# Side-chain changes in a minibinder against peptide deformylase

The target is peptide deformylase from Candidatus Vidania fulgoroideae, and the binder is a helical protein of 90 residues.

Target sequence: MLLFFYLSSMKIFFPDKLLFKKSKKVKNYKKINNILRIMKKEIKNYKEYVAISSVQIGYLKRIFIVKNILNKKYYTFINPKILWKSKIKKYSYEGCISIPNFYNKILRNREILLETYCEKKIYHKFFFKNFFSFCVQHEIDHLNGKLINMV

Starting binder: MTMKELLERLKQGDLSQEEKKEIVKELLKKILKEIGDPEAKEIFDELQDWLQDNVSGPSSSGSSIDIDFEIWFLIFAVPLSYMDQSKKNQ

Predicted structure:
Amino acid sequence: MLLFFYLSSMKIFFPDKLLFKKSKKVKNYKKINNILRIMKKEIKNYKEYVAISSVQIGYLKRIFIVKNILNKKYYTFINPKILWKSKIKKYSYEGCISIPNFYNKILRNREILLETYCEKKIYHKFFFKNFFSFCVQHEIDHLNGKLINMV
Amino acid sequence: MTMKELLERLKQGDLSQEEKKEIVKELLKKILKEIGDPEAKEIFDELQDWLQDNVSGPSSSGSSIDIDFEIWFLIFAVPLSYMDQSKKNQ
């Protein structure tokens, strides 16, 4: 049974209905450790992807993570909300773990102001520009049930 | 070479894909060593603008650079490092 779990992926692929549902806010930060562990496991070995949302592993919670392979850290974004978006937009070429071999050109806000919490429930505001702004918008779209093939 | 010199070389040249990739990697690594320097931040913003104009798309771009996974990870390491710095100021 344990060996079977190593052979199975927890990832959810298009057109699974979960991908189109709006994720719910995290209320109890002590109950999400398993979700975070699974998310880190699933993104660890992907060379092409820097981020994953929890809905992509079947959990409808407002969580995404970003990995930094240089320092081997994962940065957790809980209950993220875009407070402000620039009027200036740029095209972003994006892929998605949940839609293998599919890429799309998406018009994204060049800049965003994000509020979020980390796993320790510490509040932060961040200003993001260009590629990281596009990445955050992509992951929040997942939390809102939106995929890059629907834009 | 300085960050400014590397950026200008990248913008001016008819460089091969490999030469462009190596300059971009070197520039990003220098930027990572200089987190907190306003010049490094300005250079990173200019580099991202250049990359957006020059990245190959699957179907359309005449752009002369394909971003490989090493460059991609370096691009994202910069704002993550700024996040770590910003958390200390909040």
């Amino acid at each position: 049974m344990l060996l079977f779990f190593y052979l199975s992926s927890m990832k959810i692929f298009f057109p699974d209905k979960l991908l189109f549902k709006k994720s719910k806010k995290v209320k109890n930060y002590k109950k999400i450790n398993n979700i975070l562990r699974i998310m880190k496991k699933e993104i660890k070995n992907y060379k092409e992807y820097v981020a994953i949302s929890s809905v992509q592993i079947g959990y409808l919670k407002r969580i995404f993570i970003v990995k930094n392979i240089l320092n081997k850290k994962y940065y957790t974004f809980i209950n993220p909300k875009i407070l402000w978006k620039s009027k200036i937009k740029k095209y972003s070429y994006e892929g998605c773990i949940s839609i293998p071999n599919f890429y799309n050109k998406i018009l994204r806000n060049r800049e965003i102001l994000l509020e979020t919490y980390c796993e320790k429930k510490i509040y932060h505001k961040f200003f993001f520009k260009n590629f990281f702004s596009f990445c955050v918008q992509h992951e929040i779209d997942h939390l809102n049930g939106k995929l890059i093939n629907m834009v | 070479m300085t960050m400014k010199e590397l950026l200008e070389r990248l913008k001016q040249g008819d460089l091969s894909q490999e030469e462009k990739k190596e300059i971009v990697k070197e520039l990003l690594k220098k930027i990572l060593k200089e987190i907190g320097d306003p010049e490094a931040k300005e250079i990173f913003d200019e580099l991202q603008d250049w990359l957006q104009d020059n990245v190959s798309g699957p179907s359309s771009s005449g752009s002369s650079i394909d971003i490989d996974f090493e460059i991609w990870f370096l691009i994202f390491a910069v704002p993550l490092s700024y996040m770590d710095q910003s958390k200390k100021n909040q």

All structures are predicted, and every effect comes from comparing modelled interfaces rather than from measurement.

The binder sits on the target mainly through helices 3 and 4. Its Leu51, Trp72, Ile75 and Phe76 gather around target Phe131, while Phe76, Pro79, Leu80 and Met83 cover target Phe132. On helix 3, Gln48 and Gln52 meet target Asn130. Each round changes the parent, meaning the best design so far.

## Round 1: L32W/I75W

Binder Leu32, in helix 2, grazes target Leu70, and Ile75, in helix 4, rests against target Phe131. The calculation strongly disfavors the pair, and the parent stays. No reliable pose emerges. Two large indole rings may be too much to accommodate, though neither can be blamed alone.

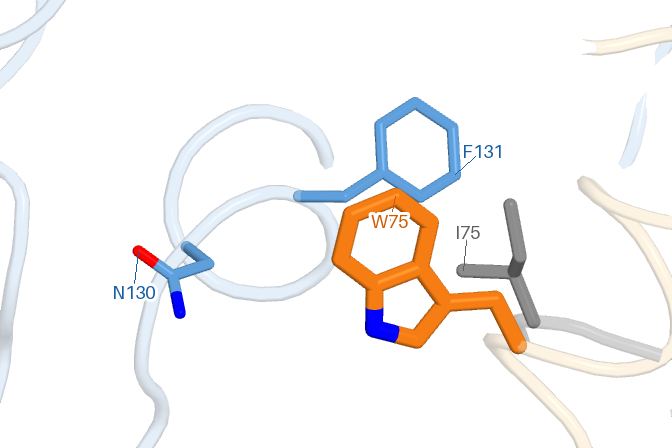
I75W beside target Asn130 and Phe131, with the old side chain gray, the new one orange and target residues blue. Each close-up shows one of several predicted models, with close polar atoms joined by dashes; the discussion ignores those that don't recur across predictions.

## Round 2: F69H/K87I

Along helix 4, Phe69 touches target Lys47, and Lys87 lies against target His124 and Phe126. Computed binding goes up, and this design becomes the parent. His69 keeps Lys47 and adds target Glu48, while Ile87 contacts the same two rings as the lysine. An uncharged, branched side chain plausibly suits those rings better, but this round cannot separate the changes.

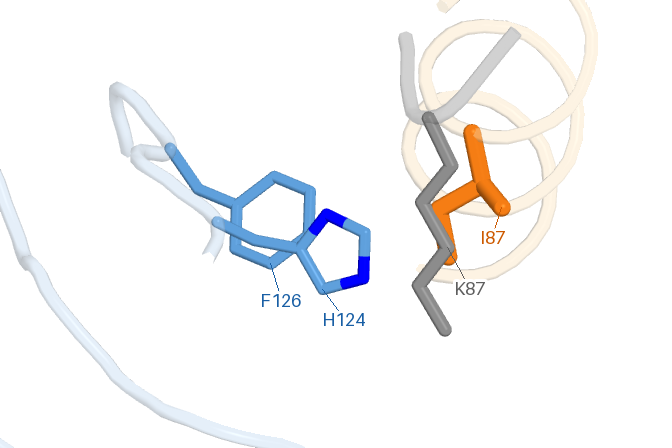
K87I with target His124 and Phe126.

## Round 3: W72Y

Binder Trp72 leans on target Phe131 from helix 4. The modelled interface is about as good with tyrosine, so the parent is kept. Tyr72 holds that contact, and binder Ile67 now reaches Phe131 too. A single aromatic ring seems sufficient here.

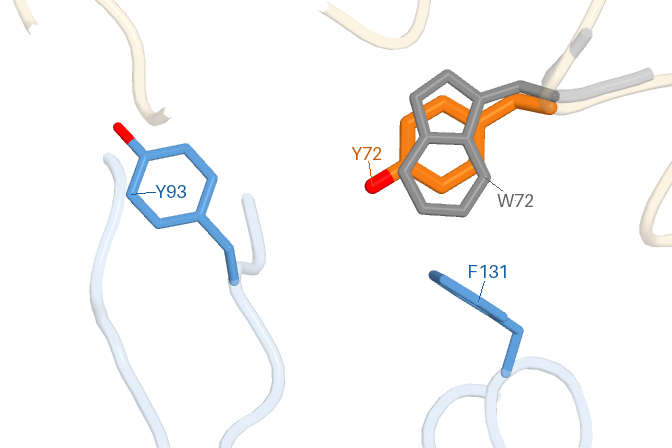
W72Y with target Tyr93 and Phe131.

## Round 4: Q48A/F73Y

Binder Gln48 touches target Asn130 and Phe131 and hydrogen-bonds to the latter's backbone. Phe73 lies across target Lys47, Val50 and Ile69. The calculation has no real preference, and neither change is kept.

Ala48 retains only Asn130, while Tyr73 gives up Val50 and bonds to the Lys47 backbone. On helix 3, Asp49 takes over from Asp45 in pairing with target Lys129, and Asp53 pairs with target Lys90. Gains and losses may cancel.

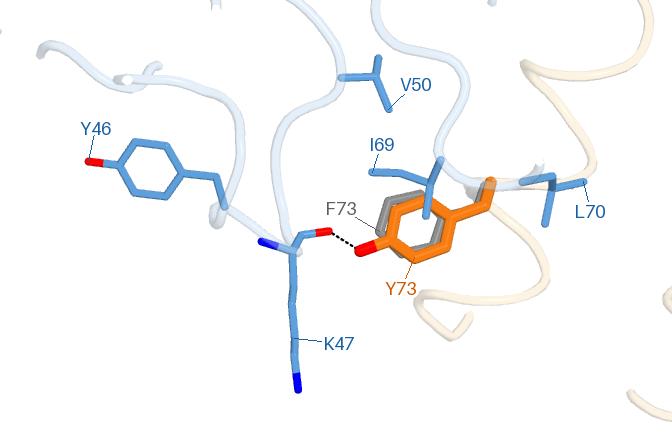
F73Y with target Lys47, Val50 and Ile69.

## Round 5: Q48Y

Binder Gln48, next to target Asn130 and Phe131, now changes alone. Computed binding drops sharply, and the glutamine stays. Tyr48 preserves both contacts and the backbone hydrogen bond, but binder Leu51 loses target Phe131, Gln52 loses target Phe134, and Phe73 loses target Val50. The bulky ring probably disturbs how its neighbors settle.

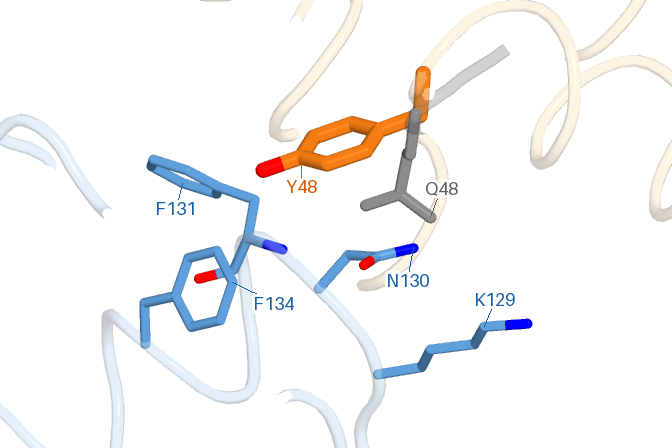
Q48Y with target Asn130, Phe131 and Phe134.

## Round 6: D45E

Binder Asp45, in helix 3, forms a salt bridge with target Lys129. Computed binding holds steady, and the change is set aside. Glu45 still touches Lys129 but trades the salt bridge for a hydrogen bond to target Asn130, apparently an even exchange.

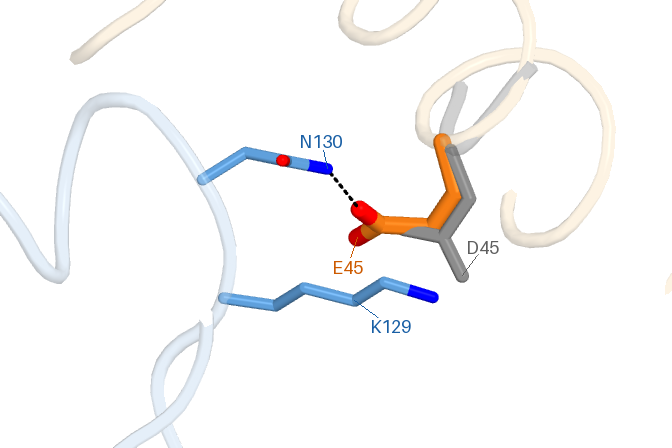
D45E with target Lys129 and Asn130.

## Round 7: H69S

Binder His69 rests on target Lys47 and Glu48. The calculation is indifferent to serine, and histidine remains. Ser69 only brushes Lys47, which suggests that these contacts contribute little.

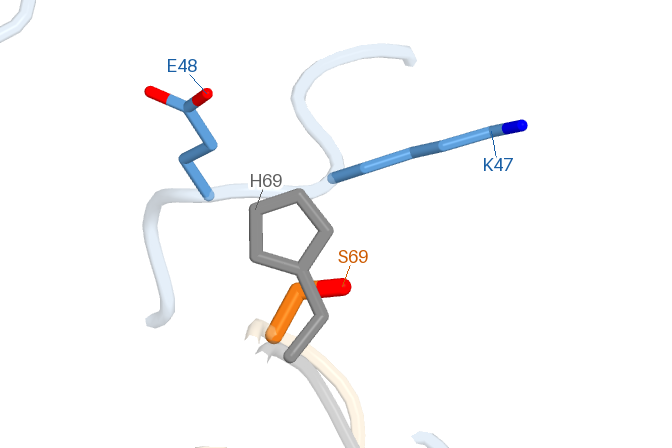
H69S with target Lys47 and Glu48.

## Round 8: H69F

The same His69, against target Lys47 and Glu48, reverts to the starting phenylalanine. The modelled interface neither improves nor deteriorates, and the parent stands. Phe69 touches both residues. Since undoing F69H costs nothing evident, the gain in round 2 most likely belongs to K87I.

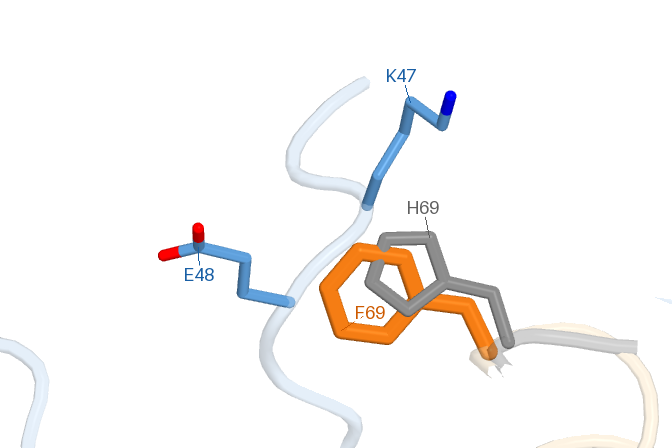
H69F with target Lys47 and Glu48.

## Round 9: F73M/M83H

Binder Phe73 contacts target Lys47, Val50 and Ile69. Farther along helix 4, Met83 nestles among target Phe77, Phe126, Phe128 and Phe132. The modelled interface deteriorates badly, and both changes are dropped.

Met73 exchanges Lys47 for target Lys67. His83 hydrogen-bonds to target His124 but keeps only Phe126 of the phenylalanines, and binder Ile87 loses its contacts. Taking a flexible, nonpolar side chain out of that aromatic cluster is a likely cause, although it is not tested separately.

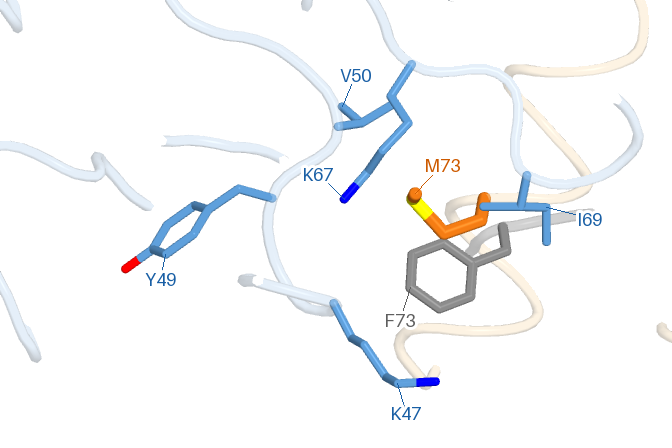
F73M with target Lys47, Val50, Lys67 and Ile69.

## Round 10: Q48H/D84L

Binder Gln48 bonds to the backbone of target Phe131, and Asp84, in helix 4, hydrogen-bonds to target Tyr75. This pair is heavily disfavored by the calculation and is discarded. The variant cannot be placed with confidence. Histidine may crowd position 48 as tyrosine seems to, and leucine cannot make aspartate's hydrogen bond, so either could contribute.

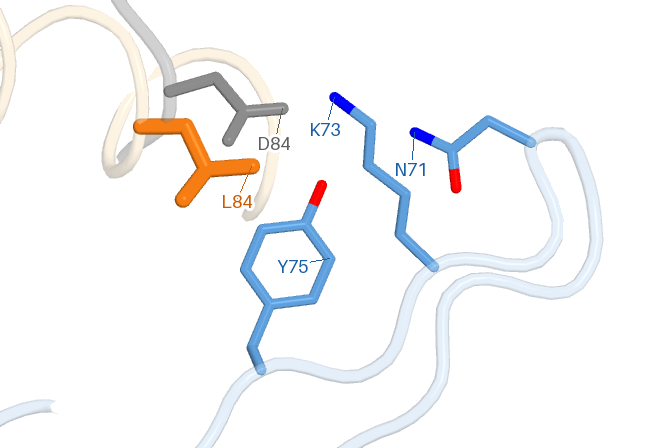
D84L, laid onto the parent's pose, with target Asn71, Lys73 and Tyr75.

## Round 11: F76V/A77G

In the middle of helix 4, Phe76 touches target Val50, Phe131, Phe132 and Cys135, and Ala77 touches target Leu70. Computed binding is essentially unchanged, so the parent continues.

Val76 keeps Val50 and Phe132, while Gly77 only skims target Asn68 and Leu70. Binder Val55, Ile67 and Trp72 pick up target Tyr93, Phe131 and Val50 respectively, perhaps compensating for the lost bulk.

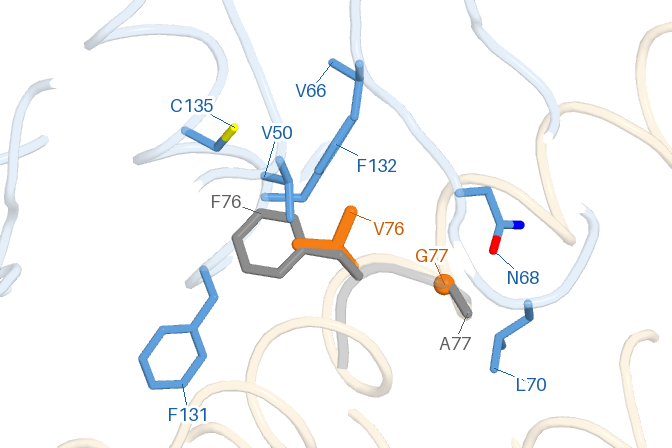
F76V/A77G with target Val50, Leu70, Phe131, Phe132 and Cys135.

## Round 12: P79F/L80H

Binder Pro79 sits against target Phe132, and Leu80 fits among target Val66, Asn68, Tyr75 and Phe132. Computed binding goes down steeply, and the parent is retained.

Phe79 adds target Phe131. His80 hydrogen-bonds to target Tyr75 and the Lys67 backbone but leaves Val66, and binder Gln48 loses its hold on Phe131. Extra bulk at 79 or a polar ring in leucine's largely nonpolar site could outweigh the new bonds.

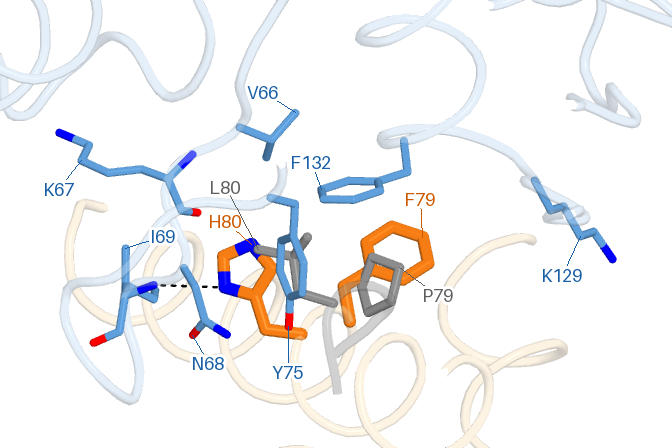
P79F/L80H with target Val66, Lys67, Asn68, Tyr75 and Phe132.

## Round 13: Q48D

Binder Gln48 spans target Asn130 and Phe131, bonding to the Phe131 backbone. Aspartate is favored by the calculation and enters the new parent.

Asp48 releases Phe131 and hydrogen-bonds to Asn130. Binder Asp49 also bonds to Asn130 and replaces Asp45 as the partner of target Lys129. That handover occurs in rounds 4 and 12 without a net gain, so it is unlikely to be the whole explanation. A short side chain able to bond to Asn130 seems to suit this position, consistent with the tolerated alanine and the disfavored variants bearing rings.

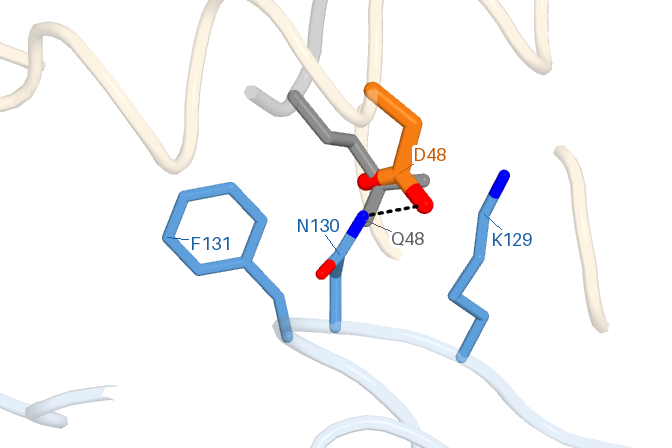
Q48D with target Lys129, Asn130 and Phe131.

## Round 14: W72Y/F73Q/P79N

On helix 4, Trp72 touches target Phe131, Phe73 touches target Lys47, Val50 and Ile69, and Pro79 touches target Phe132. The modelled interface improves, and all three changes carry forward.

Tyr72 covers Val50 as well as Phe131, Gln73 bonds to the Lys47 backbone while keeping Ile69, and Asn79 stays against Phe132. Binder Asp45 regains its salt bridge with target Lys129, and Asp49 and Asp53 pair with target Arg110. W72Y alone is neutral in round 3, so the gain may come from the other changes or the combination. Removing a proline could, for example, relax the helix.

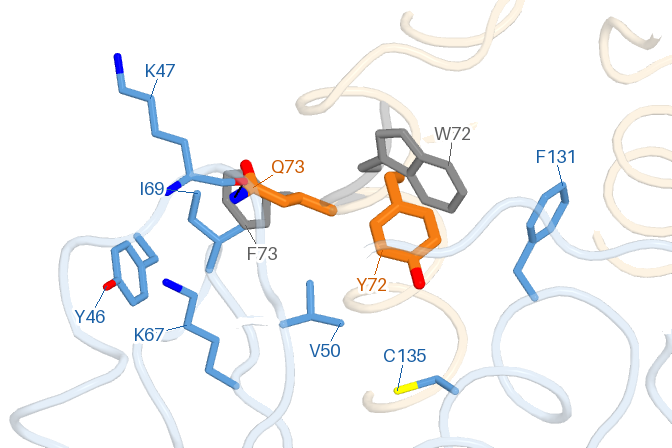
W72Y/F73Q with target Lys47, Val50, Ile69 and Phe131.

## Round 15: D53S/N79A/L80K

Binder Asp53 forms salt bridges with target Lys90 and Arg110. Asn79 touches target Phe132, and Leu80 lies among target Val66, Asn68, Tyr75 and Phe132. The calculation disfavors this set by a wide margin, leaving the parent in place. It gives no dependable pose. Lost salt bridges and a charge in leucine's site are both plausible causes, but no change is isolated.

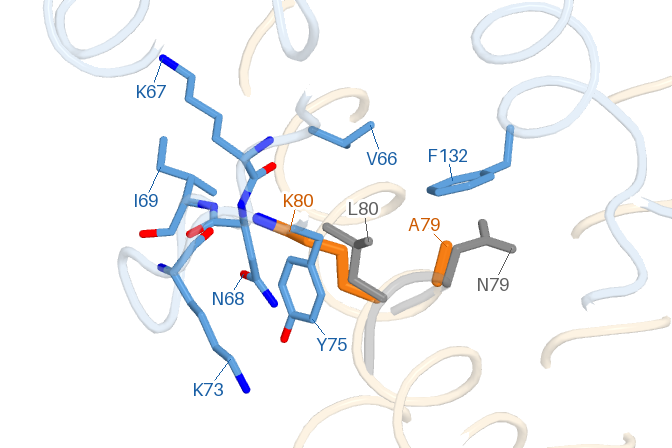
N79A/L80K, laid onto the parent's pose, with target Val66, Asn68, Tyr75 and Phe132.

## Round 16: I87V

Binder Ile87 lies against target His124 and Phe126. Computed binding stays level, and isoleucine is retained. Val87 reaches both rings, suggesting that either branched, nonpolar side chain serves.

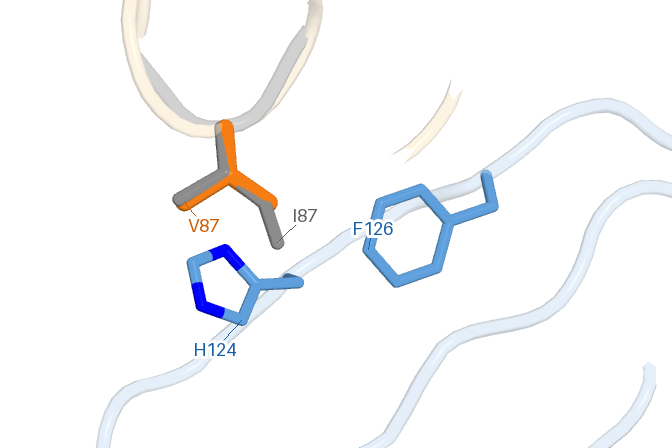
I87V with target His124 and Phe126.

## The resulting design

The best design comes from round 14 and carries Q48D/F69H/W72Y/F73Q/P79N/K87I. Its interface is modelled with confidence, and its predicted binding is far better than that of the start.

Final binder: MTMKELLERLKQGDLSQEEKKEIVKELLKKILKEIGDPEAKEIFDELDDWLQDNVSGPSSSGSSIDIDHEIYQLIFAVNLSYMDQSIKNQ

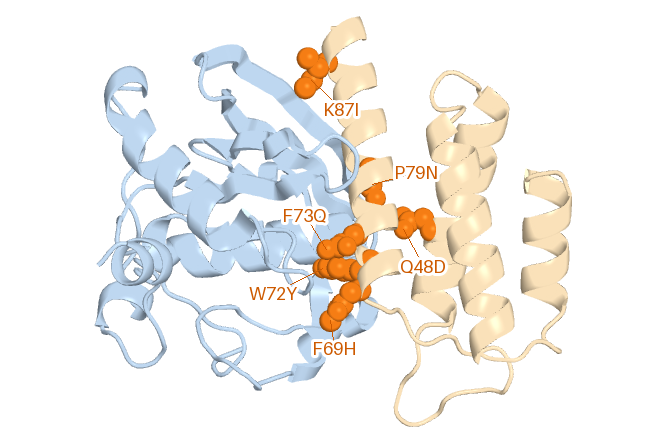
The final complex, with the target pale blue, the binder pale orange and side chains that differ from the start as orange spheres.

## What this target wants

The predictions favor nonpolar coverage of the target's aromatic surface. Binder Leu51, Tyr72, Ile75 and Phe76 surround target Phe131, Leu80 and Met83 extend the cover across target Phe132, Tyr75 and Phe126, and isoleucine or valine at 87 suits target His124 and Phe126.

Around that core they favor polar partners. These are a short aspartate at binder position 48 for target Asn130, acids at 45, 49 and 53 for target Lys129, Arg110 and Lys90, and Asp84 for target Tyr75 and Lys73. Position 69 is permissive, 72 takes tryptophan or tyrosine, and glutamine at 73 with asparagine at 79 is favored in combination with Tyr72.

The clearest thing to avoid is a bulky ring at binder position 48. Polar or charged replacements for Leu80 or Met83, loss of Asp53 or Asp84, and tryptophans at 32 and 75 are also suspect, though that evidence comes only from combined changes.